Client: My target is a type I site-specific deoxyribonuclease, possibly just one domain of it. Which site is involved?

Consultant: A surface of strands and loops beside a helix near its C-terminal end. Every structure and effect here is computed, with outcomes drawn from comparing predicted interfaces rather than from measurement.

Client: The target sequence is: MAISAPESIVKLVKKFKDNEHIYTSSDFDEENTKIEFINPFFEALGWDVHNKKEKAPQYKEVVFEDTVKINGKVKAPDYSFRLGGQKIFFVEAKKPSVKLDKDKHPAFQARRYAWNAKLPLSILTDFEEFAVYETNSKPHKKQNASVDRIKYYKYTDYVEKWEEIYNVFSKKTSITK

My starting baseline, a helical minibinder, is: MSERIQQYKAEFEAAAGSIRKQFELLEDAFKELSKEEFEEFMELLNEGGLFSSFLNSMKEALR

Should I expect E27Y with N56F to boost binding?

Consultant: No, expect a large decline. Binder Glu27 forms a salt bridge with target Lys171, whereas tyrosine only packs against that lysine and Leu83. Binder position 56 grazes target Pro120 either way. Losing the charge pair may be the cost, though neither swap is isolated.

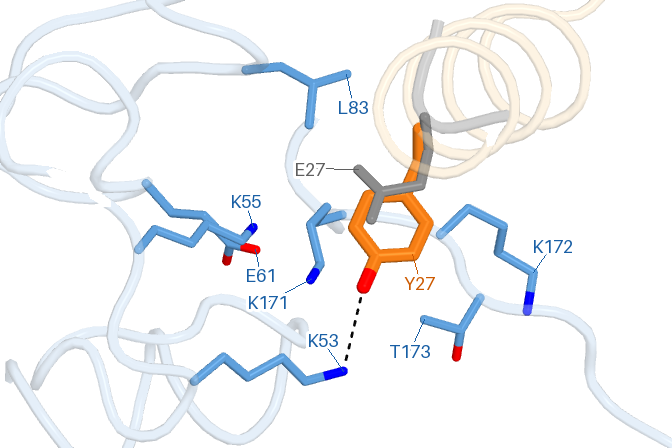
E27Y near target Leu83 and Lys171, with the old side chain gray, the new one orange and target residues blue. Here and below, any dashes link polar atoms that lie close in one sampled model; a bond that most other predictions lack is treated as absent in the text.

Client: Is binding preserved in the R20Q, E24Q variant?

Consultant: Preserved and improved, the predictions say. Binder Arg20 only brushes the target, while Gln20 hydrogen-bonds to the backbone of target Tyr166. Binder Gln24 rests on target Thr173 as the glutamate did. A neutral amide may suit this lysine-rich stretch better than arginine. Both swaps enter the baseline.

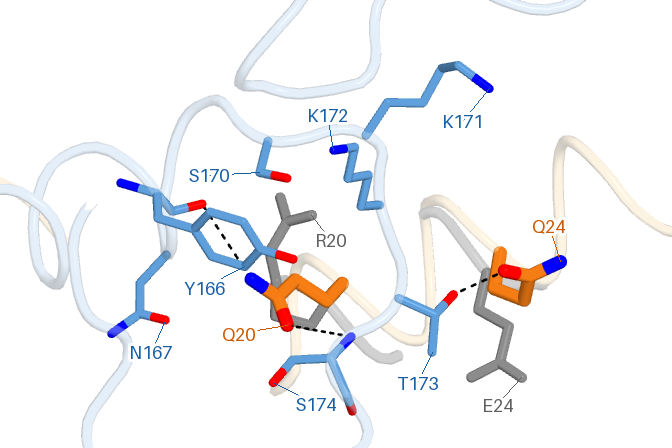
R20Q and E24Q beside target Tyr166, Lys172 and Thr173.

Client: Up, down or flat: how does F54Y with N56K affect predicted binding?

Consultant: Sharply down. Binder Phe54 lightly touches target Ile88, and tyrosine keeps no steady contact. Binder Lys56, like the asparagine, hardly reaches target Pro120. The binder's Gln20 hydrogen bond also disappears, hinting at a shifted fit, but the swapped residues' contacts explain little. The baseline stays.

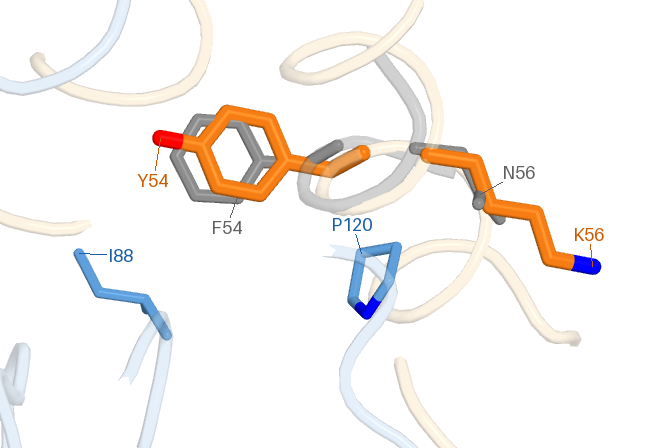
N56K and F54Y with target Ile88 and Pro120.

Client: Characterise the binding outcome of F23W with F30K.

Consultant: Severely impaired, by prediction. Binder Trp23 keeps phenylalanine's packing on target Trp47, Leu83 and Ile88 and adds a hydrogen bond to the Lys172 backbone. Binder Lys30 still touches target Tyr59 and Gly84, but puts a positive charge beside Lys55, where a ring used to pack. Repulsion or the bulkier tryptophan could be responsible.

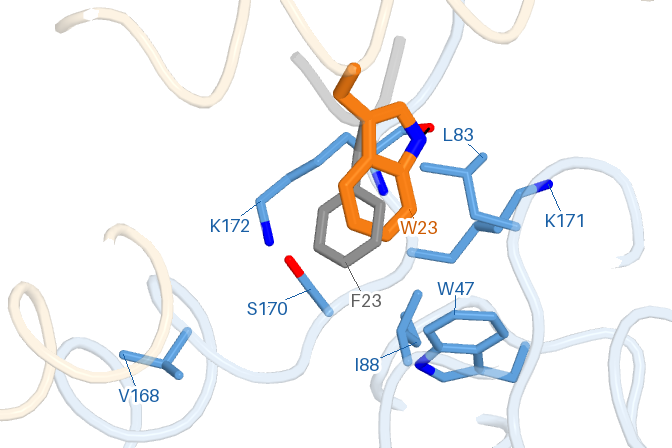
F23W among target Trp47, Leu83, Ile88 and Lys172.

Client: Should M42I with K59V boost binding?

Consultant: Yes, a boost is likely. Binder Ile42 packs on target Gln86 as methionine did. Binder Val59 keeps lysine's contacts with target Pro120 and Glu134 and adds Leu121 and Ile150, so a compact hydrophobic side chain seems to suit this patch. Binder Asn56 also gains a hydrogen bond to target Asn136. The pair shares the credit and joins the baseline.

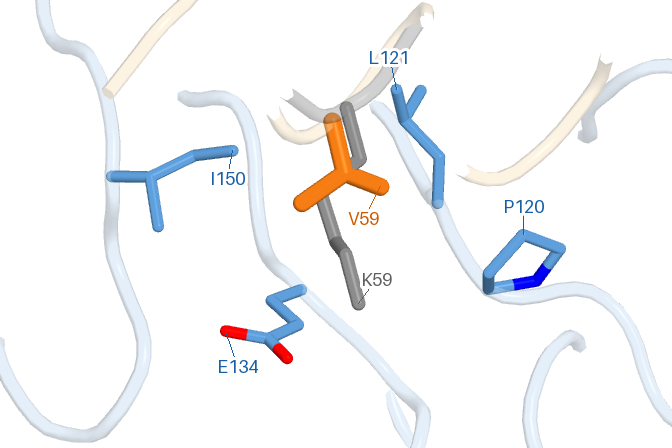
K59V against target Pro120, Leu121, Glu134 and Ile150.

Client: Does binding survive I19M with M58W?

Consultant: No, it's predicted to fall steeply, and the binder can't be placed reliably. In the baseline, binder Ile19 lies on target Val168, and binder Met58 nestles among target Ile88, Phe89, Val168 and Phe169. A rigid tryptophan might not fit where flexible methionine does, though there is no trustworthy structure to confirm it.

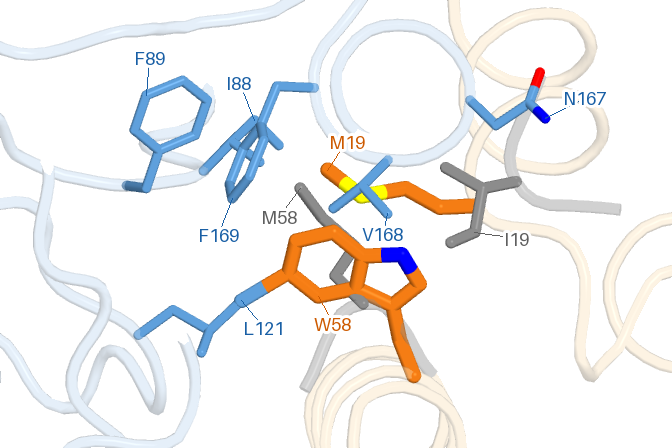
M58W and I19M with target Ile88, Phe89, Val168 and Phe169.

Client: Up, down or flat for I19M with L62Y?

Consultant: Down, as modelled. Binder position 19 leaves target Val168 for Lys172. Binder Tyr62 retains leucine's hydrophobic partners, reaches target Lys151 and Glu164, and hydrogen-bonds to Tyr153, yet the pair still loses. Since I19M allows a defined complex here, tryptophan looks the likelier disruptor in the previous variant.

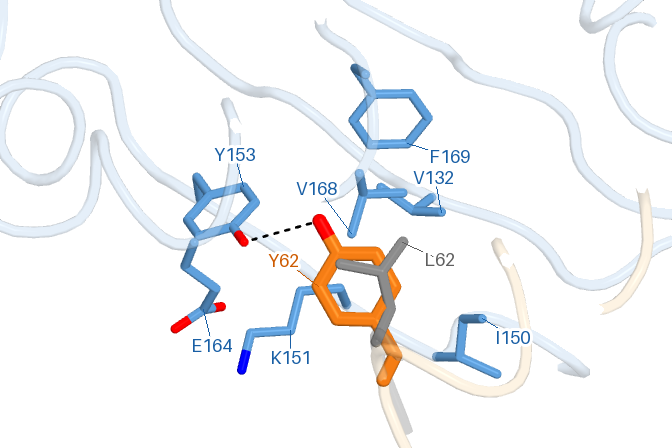
L62Y among target Val132, Ile150, Tyr153 and Phe169.

Client: How would you characterise F30K with F51A?

Consultant: Heavily impaired predicted binding, with no dependable placement. The baseline's Phe30 covers target Lys55, Tyr59 and Gly84, and its Phe51 covers target Gln86 and Ile88. Removing both rings probably strips away too much packing, and may weaken the binder's own fold.

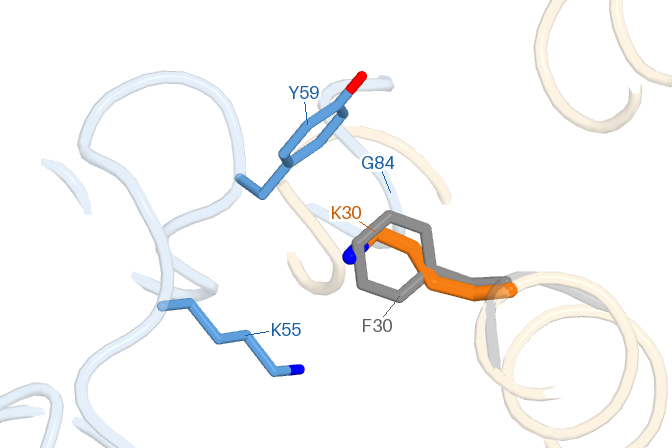
F30K laid onto the earlier design's pose, with target Lys55, Tyr59 and Gly84.

Client: Should I expect a boost from F23M with N46R?

Consultant: Yes, expect one. Binder Met23 keeps phenylalanine's contacts with target Trp47 and Leu83, trading Ile88 for Lys171. Binder Asn46 has no steady partner, but the longer arginine hydrogen-bonds to target Gln86. Binder Gln20 also gains a bond to target Ser170. These added polar links plausibly help, and both swaps go into the baseline.

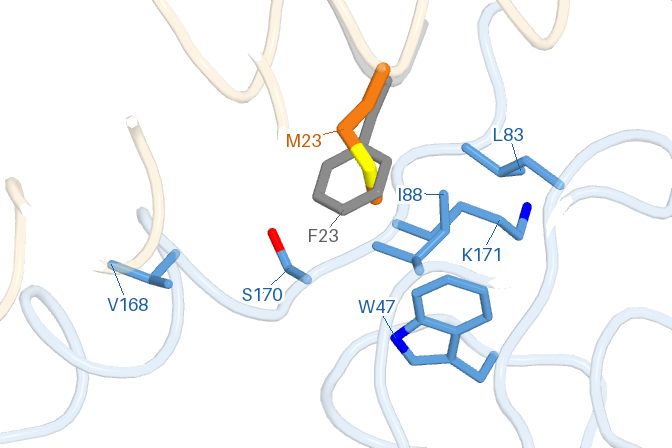
F23M with target Trp47, Leu83, Ile88 and Lys171.

Client: Is binding preserved with I19V and F51G?

Consultant: No, it's expected to be greatly reduced, and how the binder sits becomes uncertain. Valine shortens the binder side chain that meets target Val168. Glycine removes the ring lying on target Gln86 and tends to destabilise helices. Both variants lacking binder Phe51 lose a clear placement, suggesting it matters, although each carries another swap.

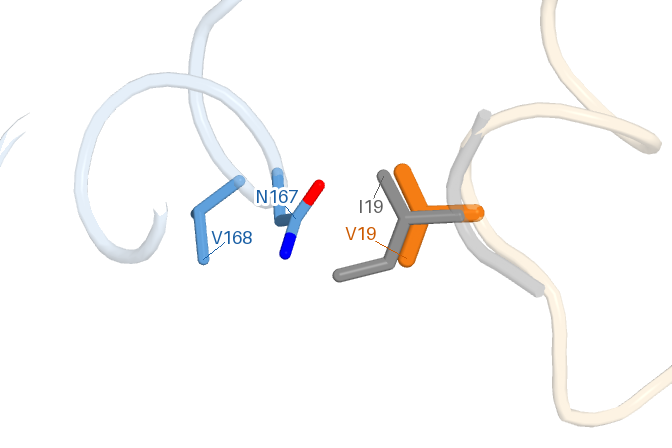
I19V laid onto the earlier design's pose, beside target Asn167 and Val168.

Client: Up, down or flat for K31D with F54V?

Consultant: Far down in the predictions. Binder Lys31 only skims target Ser174, and binder Phe54 only skims target Ile88; neither replacement holds a contact. Elsewhere, binder Ile19 leaves target Val168 and binder Gln20 loses its bonds to target Ser170. The damage may be indirect, perhaps because Phe54 supports the packing of the binder's helices.

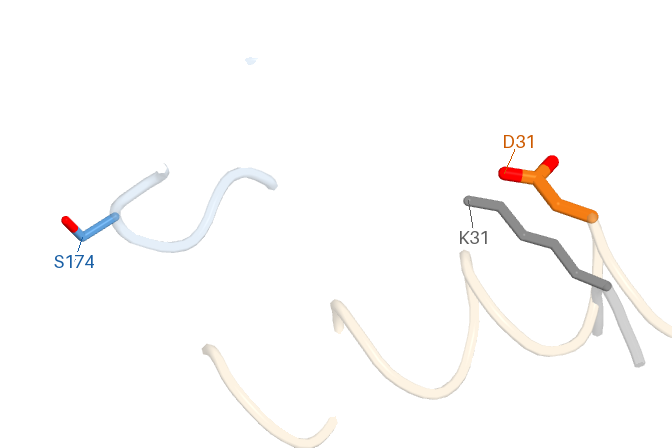
K31D near target Ser174.

Client: Characterise the outcome of M23F with L44I.

Consultant: Essentially unchanged predicted binding, so the baseline stands. The binder's restored Phe23 packs on target Trp47, Leu83, Ile88 and Ser170, while its position 44 has no steady target contact either way. Methionine and phenylalanine seem about equally acceptable, which hints that N46R drove the earlier gain, though L44I clouds the comparison.

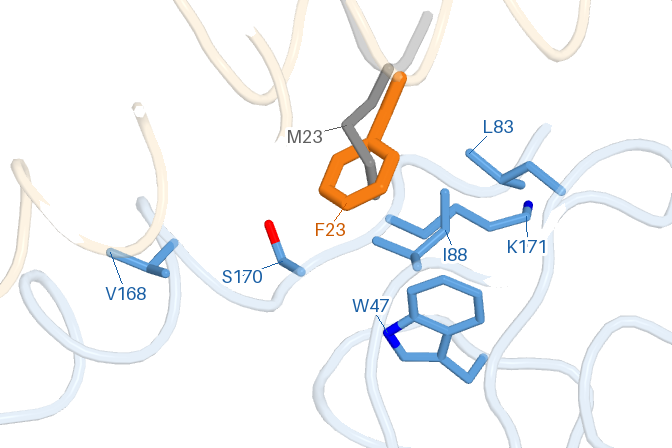
M23F among target Trp47, Leu83, Ile88 and Ser170.

Client: Would K35H with L55D boost binding?

Consultant: No, expect a steep decline. Binder His35 leans on target Tyr59 as lysine did. Binder Leu55 spans target Ile88 and Pro120, but aspartate keeps only the proline, and neighbouring binder Asn56 loses its bond to target Asn136. Placing a charge against this hydrophobic surface is the likelier problem.

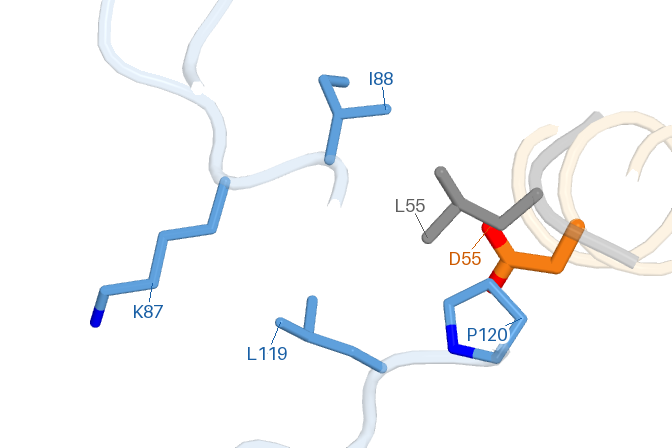
L55D with target Ile88, Leu119 and Pro120.

Client: Is binding preserved in the D28Y, L62M variant?

Consultant: Yes, essentially preserved as computed, with no gain to carry forward. Binder position 28 has no lasting target contact before or after. Binder Met62 keeps leucine's partners, target Val132, Ile150, Val168 and Phe169, and adds packing and a backbone hydrogen bond with Lys151. This pocket apparently accepts either aliphatic side chain.

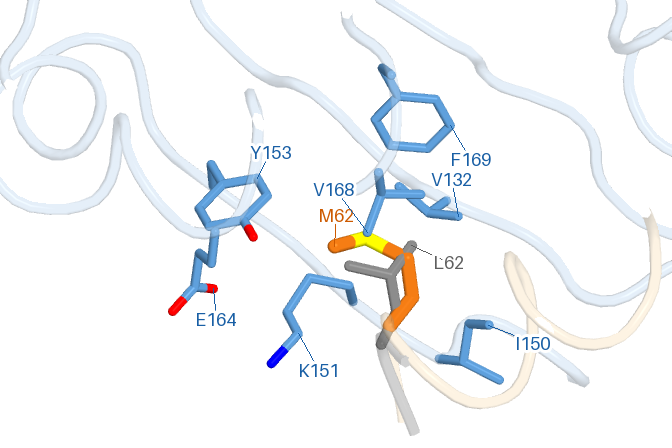
L62M among target Val132, Ile150, Lys151 and Phe169.

Client: Up, down or flat for I19N with V59P?

Consultant: Down, by prediction. Binder Asn19 still meets target Val168, but offers a polar group to a nonpolar partner. Binder Pro59 keeps target Leu121 and Glu134 while losing valine's contacts with Pro120 and Ile150. Proline also lacks the backbone NH that helices rely on, so either swap could hurt.

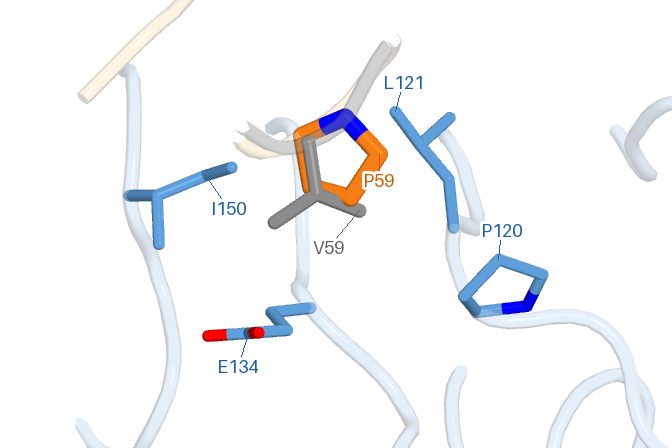
V59P with target Pro120, Leu121, Glu134 and Ile150.

Client: Characterise E27V with L55I.

Consultant: Strongly impaired predicted binding, without a credible docked arrangement. Binder Glu27, although near the like-charged target Glu61, pairs with target Lys171, which valine cannot do. Isoleucine changes the shape of the binder side chain covering target Ile88 and Pro120. Both replacements branch close to the backbone and are less helix-friendly, so the cause remains open.

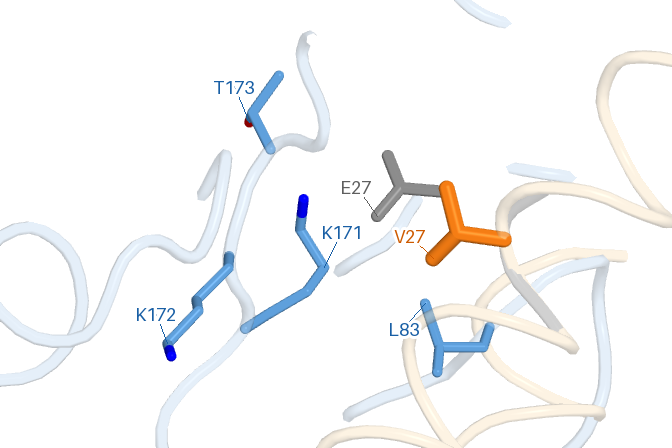
E27V laid onto the earlier design's pose, near target Leu83 and Lys171.

Client: Should I expect M23H with I42V to boost binding?

Consultant: No, expect a decline. Binder His23 keeps target Leu83 and hydrogen-bonds to the Ser170 backbone, but gives up methionine's packing on Trp47 and Lys171. Binder Gln20 loses its own bond to that backbone. Binder Val42, like isoleucine, touches target Gln86. The new bond probably fails to repay the lost hydrophobic contact.

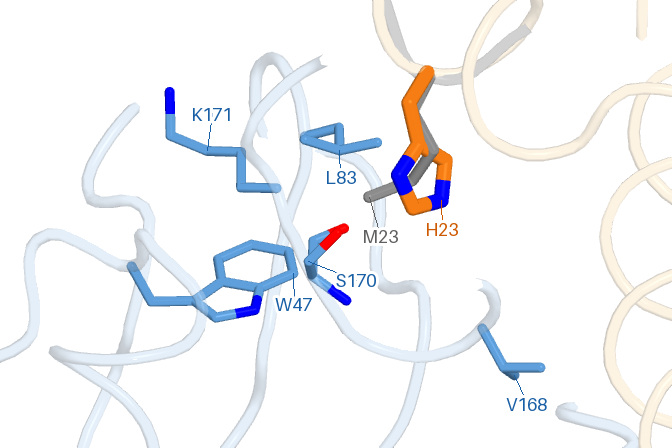
M23H with target Trp47, Leu83, Ser170 and Lys171.

Client: Is binding preserved with F30Y and V59L?

Consultant: No, the predictions have it reduced. Binder Tyr30 keeps phenylalanine's contacts with target Tyr59 and Gly84 and adds Lys55. Binder Leu59 holds target Glu134 and Ile150 but loses valine's Pro120 and Leu121. Shape may matter here as well as hydrophobicity, though the tyrosine could contribute.

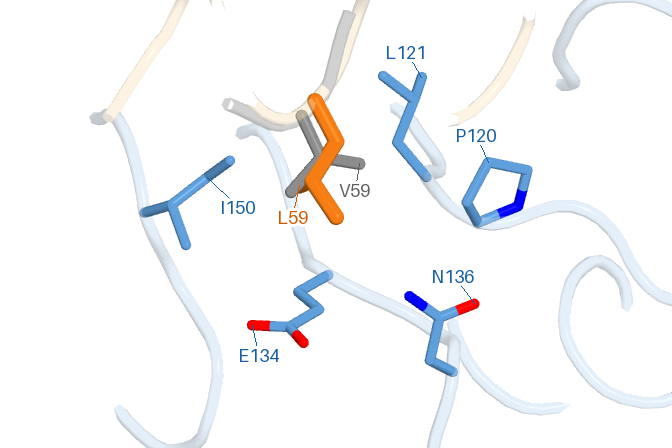
V59L with target Pro120, Leu121, Glu134 and Ile150.

Client: Which design comes out best overall?

Consultant: The baseline carrying R20Q, F23M, E24Q, M42I, N46R and K59V. Its predicted binding is far better than the starting design's, with a confidently modelled interface.

Its sequence is: MSERIQQYKAEFEAAAGSIQKQMQLLEDAFKELSKEEFEEFIELLREGGLFSSFLNSMVEALR

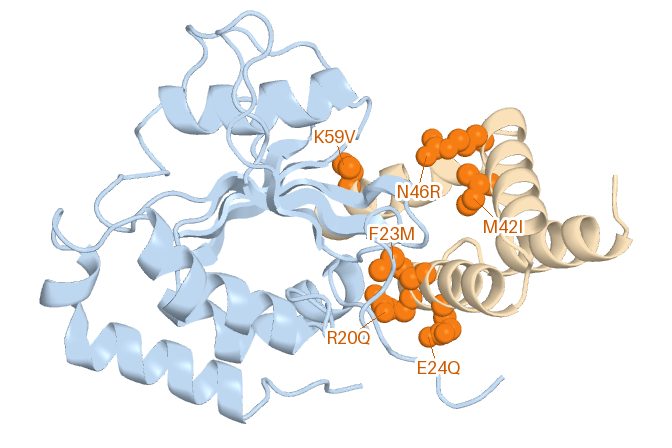
The whole final complex, with the target pale blue, the binder pale orange and side chains that differ from the start as orange spheres.

Client: So what does this target want from a binder?

Consultant: The predictions favor well-fitted hydrophobic side chains edged by polar links, bearing in mind that every swap came paired. On the binder's last helix, they favor Leu55 over target Ile88 and Pro120, Met58 against target Phe89 and Phe169, Val59 by target Leu121 and Ile150, and leucine or methionine at 62 by target Val132. Elsewhere on the binder, they favor Ile19 on target Val168, methionine or phenylalanine at 23 on target Trp47 and Leu83, and phenylalanines at 30, 51 and 54.

For polar links, they favor binder Gln20 with target Ser170, binder Glu27 with target Lys171 and binder Arg46 with target Gln86. Binder Asn56 and Arg63 stay paired with target Asn136 and Glu134, respectively.

They argue against charge at binder positions 30 and 55, larger rings at 23, 58 and 62, histidine at 23, proline or leucine at 59, and removing Glu27 or Phe51. Extra contacts alone don't assure a predicted gain, especially when existing packing is lost.